Side-chain requirements for a minibinder against a DUF1266 protein

The target, a DUF1266 domain-containing protein from Brevibacillus laterosporus, presents aromatic and aliphatic side chains interspersed with lysine, arginine and amide groups. A binder must cover the nonpolar surface without leaving these polar groups buried and unpartnered. All structures and outcomes below are computed predictions, with no experimental check.

Target sequence: MYLNTENWGIENKEDLLQSLQWLSKEGHRHSFDEMKFFLSTLSERDQLHYIESIPKTSEKYRDYRIVKAYMDRLPLAGIAAWDWGRYANLCRKGAFVGYLSDDEALKLAKQVAVIAQQQYSSWQGFGTSFLIGRQFWWAQTTSESAEKMARFARNLILHPNSLWNQLDWNLPLE

Starting binder, 63 residues: MSKLEKEYKEFIKLAKKRKFSKRNLKKLKEELSKIVEVVKDPDDEFAIIAMLAFFAIYILYMK

Predicted complex (target, then binder):
Amino acid sequence: MYLNTENWGIENKEDLLQSLQWLSKEGHRHSFDEMKFFLSTLSERDQLHYIESIPKTSEKYRDYRIVKAYMDRLPLAGIAAWDWGRYANLCRKGAFVGYLSDDEALKLAKQVAVIAQQQYSSWQGFGTSFLIGRQFWWAQTTSESAEKMARFARNLILHPNSLWNQLDWNLPLE
Amino acid sequence: MSKLEKEYKEFIKLAKKRKFSKRNLKKLKEELSKIVEVVKDPDDEFAIIAMLAFFAIYILYMK
Repeated sequence: MYLNTENWGIENKEDLLQSLQWLSKEGHRHSFDEMKFFLSTLSERDQLHYIESIPKTSEKYRDYRIVKAYMDRLPLAGIAAWDWGRYANLCRKGAFVGYLSDDEALKLAKQVAVIAQQQYSSWQGFGTSFLIGRQFWWAQTTSESAEKMARFARNLILHPNSLWNQLDWNLPLE
Repeated sequence: MSKLEKEYKEFIKLAKKRKFSKRNLKKLKEELSKIVEVVKDPDDEFAIIAMLAFFAIYILYMK
């Protein structure tokens, strides 16, 4: 049986567990954080100079432009919410295809949820960080796509009448 | 049925399993229906599904 969730190419339980381990230990946040840390050692002027020296057709240029745009507007956990949200989805899908029992999937998903509770202070912080992580992950992101996802997040997470705002972020997960 | 519509039904089933009130089920259904109406890009579907899967953990612990 083949699980092709979010282009992972997972063919068995071992592939699934490797993907979960990568999201847990590294993820896309690793590359984002390395770029942020490097830029943080430079003055604003030198940050811009460095970025504009990168070929503008390169993925590296796009990546640094996104890091620079958001690095000072994210909580310390940065874009980890993207990696942990994808981790939880893989756990759920792994249970649906039979690579994980329901108990295994819940246990694994709770591990990242506990970390997310510690590293983010609200649904808003988690949700905005998740969407910025998606923008960093998706090389062909446009302003239109980013605006659409921002409106989605507003309606799902930020609207005061949303069901999701009735869930306490600090709900004990144990 | 689209991928997002299938995921919508799974989230509704999960909320029923966790004994959401009829009021809360109605609200969840309305919110998910708005998302299905707006989102057509498969890449946007992946991002939304991943975010909703994370929120499902909290549904499991909601009283």

The binder's third helix supplies most of the starting interface, supported by the first two. Every mutation is in the binder, and each variant is compared with its parent, the best design so far.

1. F55L with Y58H is a predicted regression from the parent. In the third helix, F55 packs against target W123 and W164, and Y58 against W123, W169, L171 and L173. The variant has no reliable placement. Histidine may be too polar for this pocket, although leucine's effect cannot be separated.

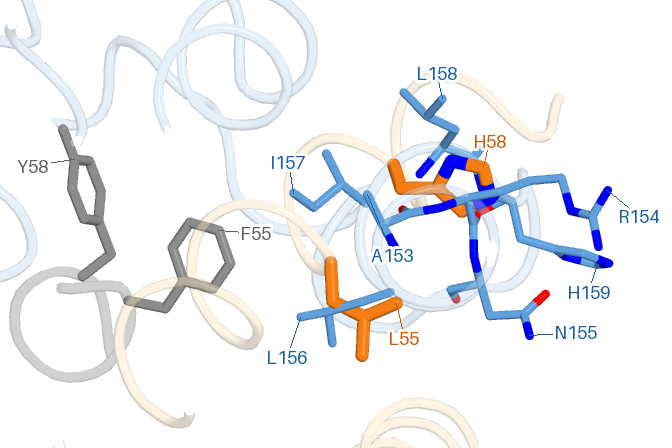
F55L and Y58H overlaid on the parent's pose near target A153 to H159, with old side chains gray, new ones orange and target residues blue. Here and below, any dashes link polar atoms that lie close in one sampled model; the text goes by what most predictions agree on, which may be fewer bonds.

2. D43E is classed as strongly affinity-enhancing in the prediction and becomes the parent. At the start of the third helix, aspartate both hydrogen-bonds to and packs against target W138, whereas the longer glutamate only packs. Binder E7 also loses its salt bridge to target K93, and binder M51 its contact with L131. These changes do not explain the gain.

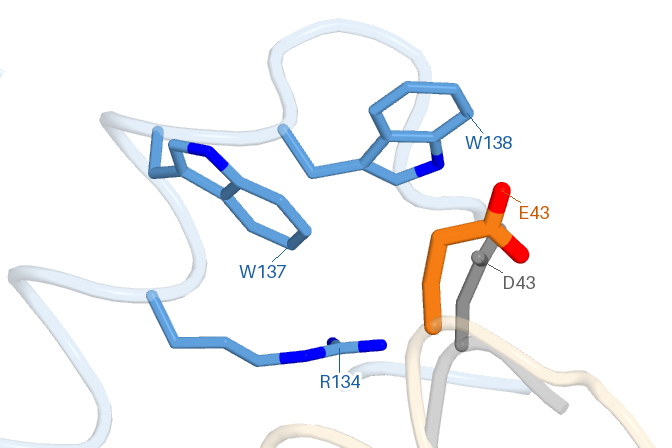
D43E beside target R134, W137 and W138.

3. I57R with Y61K is computed to be far worse than the parent. Late in the third helix, I57 rests on target A109 and A113, and Y61 on L106, K110, L173 and E174. No dependable pose remains, plausibly because two positive charges are costly to bury on this largely nonpolar patch.

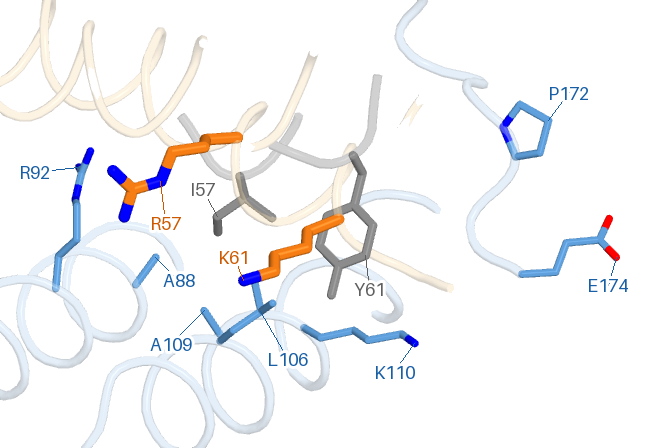
I57R and Y61K among target L106, A109, K110 and E174.

4. When A47V and K63N are applied, binding is expected to weaken sharply. A47, in the third helix, lies against target W82 and R134, while the terminal K63 has no persistent partner. The variant cannot be placed with confidence. Branched valine may crowd the space that alanine fills.

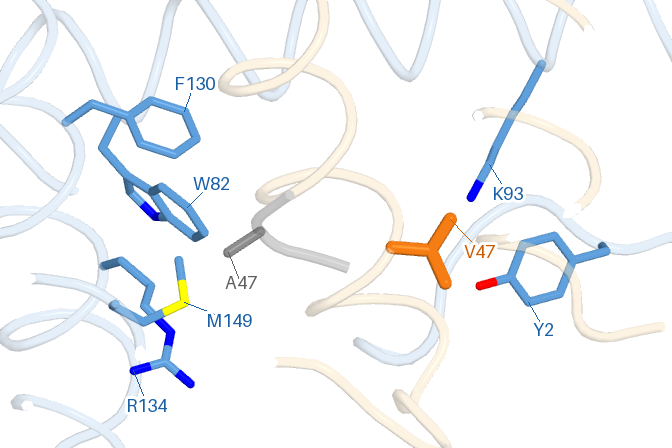
A47V overlaid on the parent's pose, near target W82, F130 and R134.

5. If tested, F20N with M62A should come out far behind the parent. These loop residues cover target leucines, F20 meeting L163 and M62 meeting L167. Both mutations remove nonpolar surface, which may explain why the modelled pose becomes uncertain.

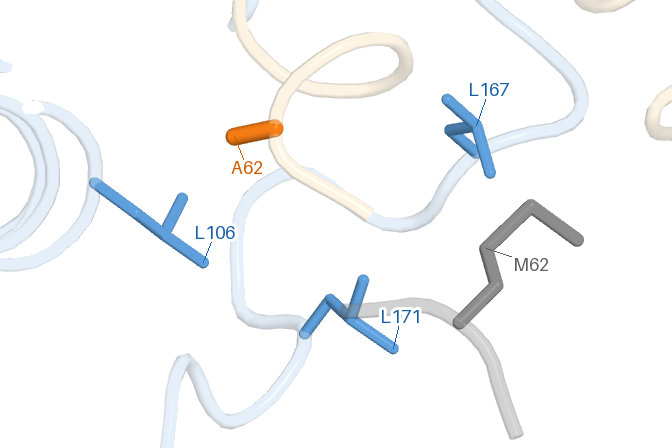
M62A overlaid on the parent's pose, near target L106, L167 and L171.

6. E31R with F46L is a large predicted regression. E31, in the second helix, only grazes target N155 and L156; F46, in the third, contacts target E6, W82, R86 and W137. The variant finds no reliable pose, and the charge reversal cannot be disentangled from the loss of the ring.

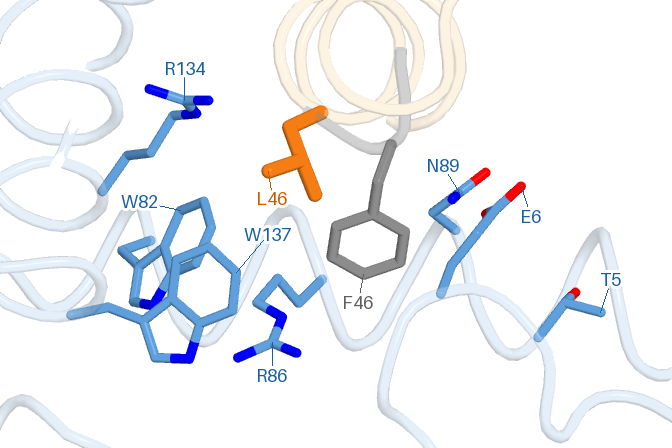
F46L near target E6, W82, R86 and W137.

7. F46H with I48W is predicted to be strongly affinity-reducing. Histidine puts a polar ring where F46 meets target W82 and W137, while tryptophan greatly enlarges the third-helix residue lying against target F152. Crowding at position 48 could account for the unresolved pose.

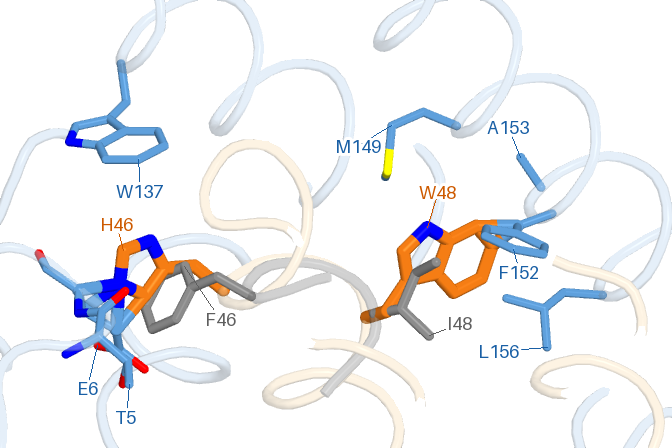
F46H and I48W with target W137, M149, F152 and L156.

8. L32Q with K63R is computed to be much worse. L32, in the second helix, scarcely reaches target L156, and K63 has no stable contact, yet the variant has no trustworthy pose. The interface offers little explanation; glutamine might disturb the binder's own packing.

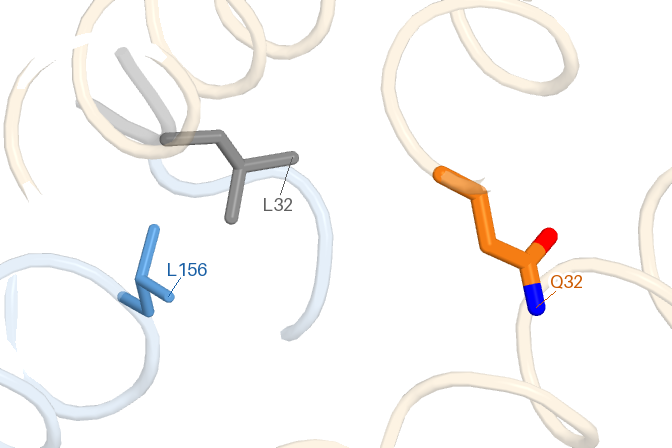
L32Q overlaid on the parent's pose, beside target L156.

9. With E7D and I57L, binding is expected to weaken greatly. E7, in the first helix, forms a salt bridge with target R92, and I57 fits against target A109 and A113. Though both mutations are conservative, the placement becomes unreliable, suggesting that reach at 7 or shape at 57 matters.

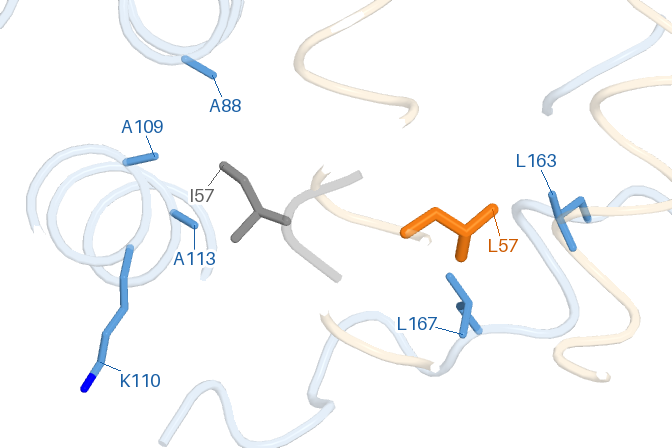
I57L overlaid on the parent's pose, near target A88, A109 and A113.

10. E43D with F55E should fall well behind the parent, by prediction. The first mutation undoes the favorable lengthening beside target W138. The second puts a carboxylate among target W123, L163, W164 and L167, where burying charge is probably expensive. No credible pose results, and both may contribute.

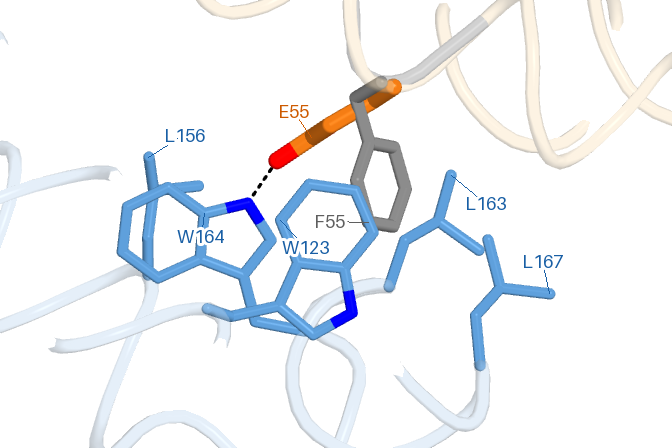
F55E among target W123, L163, W164 and L167.

11. K27Y with Y58F is a large predicted improvement and becomes the parent. In the second helix, K27 merely brushes target N161, whereas tyrosine lies along N155, H159, N161 and S162 and hydrogen-bonds to the N155 backbone. Binder R23 and N24 also gain contacts with N161. F58 retains the packing of Y58 but gives up hydrogen bonds to target Q117 and the W169 backbone. The added coverage around position 27 is the likelier cause, though neither mutation is isolated.

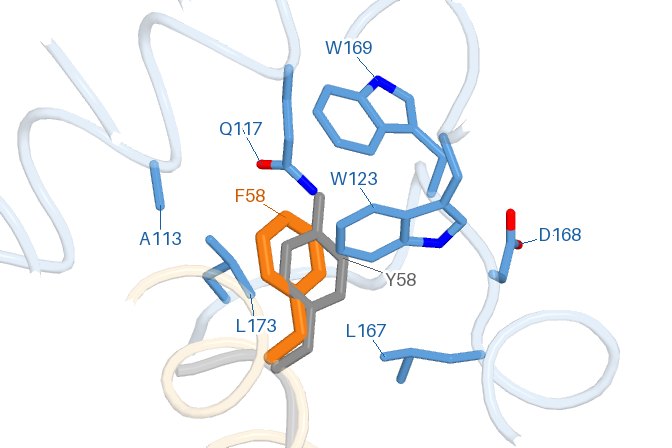
Y58F among target Q117, W123, L167, W169 and L173.

12. K3L with L60I is classed as affinity-neutral in the prediction and is not retained. Near the N-terminus, leucine exchanges a marginal contact with target K93 for packing on Y2. In the third helix, I60 sits more firmly on target L106 than L60 does. These peripheral contacts appear to add little.

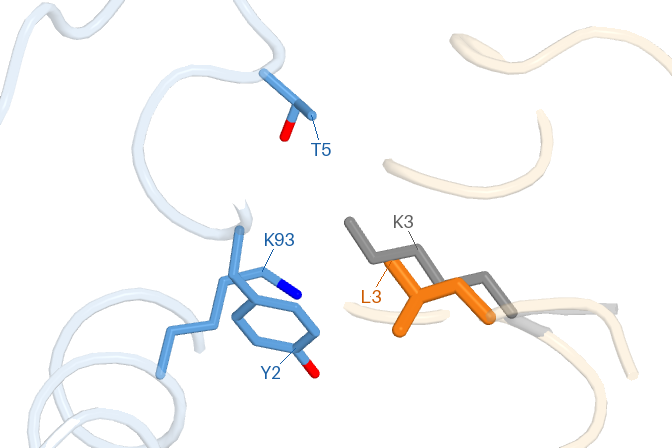
K3L near target Y2, T5 and K93.

13. D44E with F55A is computed to be better and becomes the parent. E44, early in the third helix, keeps the hydrogen bond to target S145, the salt bridge to K148 and the packing on M149, but loses the salt bridge to R134. A55 retains target W164 while releasing W123 and I157. Among other shifts, binder F11, V38 and D41 gain contacts with target L163, K148 and W138, respectively, so the binder may be settling differently. Neither mutation can be credited alone, but position 55 evidently does not require a ring, which casts more suspicion on Y58H in variant 1.

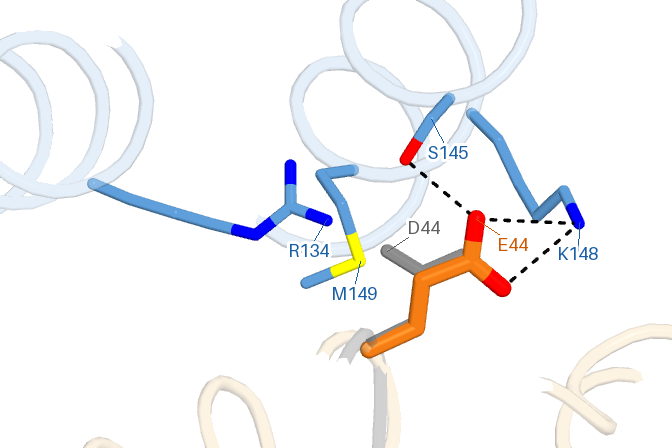
D44E with target R134, S145, K148 and M149.

14. When S21K and V38E are applied, predicted binding stays about the same, and the parent is kept. Loop position 21 has no lasting target contact with either residue. In the second helix, E38 preserves valine's backbone hydrogen bond to target K148 and its packing on F152, and adds a salt bridge to R151. Solvent exposure may limit what that ion pair is worth.

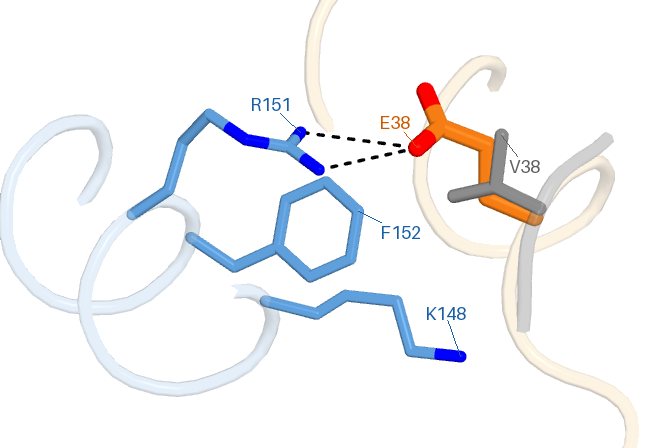
V38E beside target K148, R151 and F152.

15. If tested, E10D with F46N should come out level with the parent, which stays. Either acid at first-helix position 10 only skims target R92. N46 abandons the packing on target W82 and R86 for faint contacts with N89 and K93. The ring thus seems dispensable in this parent, which points tentatively to E31R and I48W in variants 6 and 7.

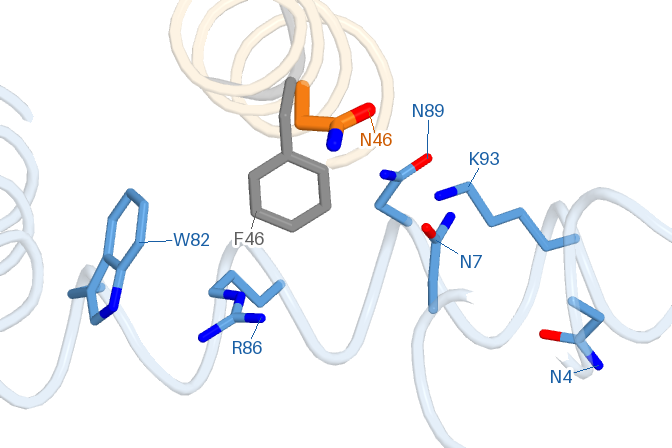
F46N near target W82, R86, N89 and K93.

16. Y27F with E31T brings no appreciable predicted change and is set aside. F27 still covers target H159, N161 and S162, and T31 still meets L156, but both positions lose their hydrogen bonds to N155. The ring at 27 therefore seems to matter more than its hydroxyl.

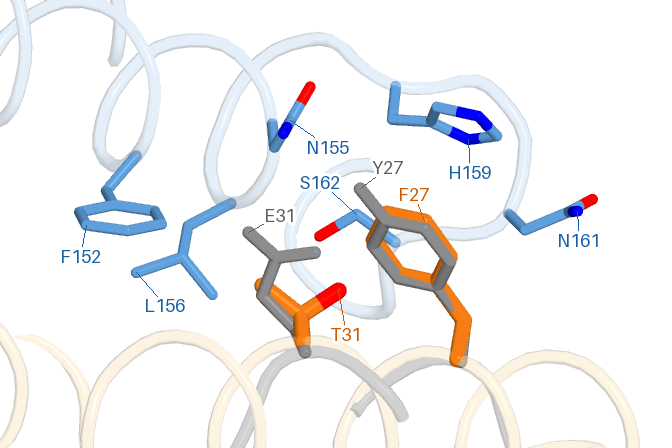
Y27F and E31T near target N155, L156, H159, N161 and S162.

17. A15F with A53I is predicted to be strongly affinity-reducing. In the first helix, F15 packs on target L163, which alanine hardly reaches. In the third, I53 keeps target A88 but trades N89 for R92. Binder F11, F20 and N24 lose contacts with target W164, L167 and L163, respectively, suggesting that added bulk pushes neighboring residues off the surface.

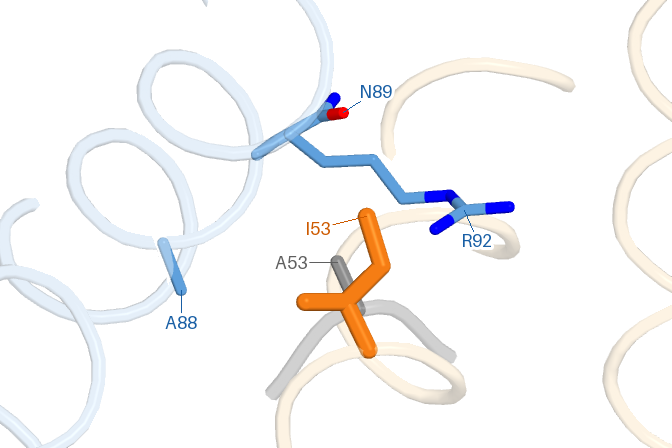
A53I beside target A88, N89 and R92.

The best design is variant 13, which carries K27Y, D43E, D44E, F55A and Y58F. It is predicted to bind far better than the starting design, with a confidently modelled interface.

Final binder: MSKLEKEYKEFIKLAKKRKFSKRNLKYLKEELSKIVEVVKDPEEEFAIIAMLAFAAIFILYMK

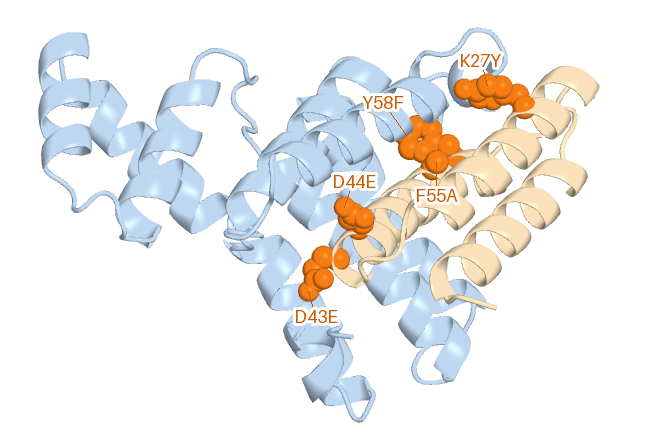
The final complex, with the target pale blue, the binder pale orange and side chains that differ from the start as orange spheres.

For this target, the predictions favor a largely nonpolar third helix. Binder M51, F54, I57, F58 and Y61 cover the surface running from target F130 through W123 and W169 to L106; M51 and F54 are never mutated, so their importance is inferred from contacts alone. Alanine is favored at 47 and 53 and suffices at 55. At the start of this helix, the preferred design has glutamate at 43, against target W138, and at 44, paired with S145 and K148.

Outside that helix, the predictions favor an aromatic ring at 27 over the target's H159 to S162 loop, nonpolar cover of target L163 by F11 and F20, and retention of E7 opposite target R92. Positions 3, 10, 21, 38, 46 and 60 accept the substitutions in the neutral variants without net predicted benefit. The changes to avoid are charge at 55, 57 or 61, histidine at 58, and extra bulk at 15, 47, 48 or 53, although each of these cautions rests on paired mutations.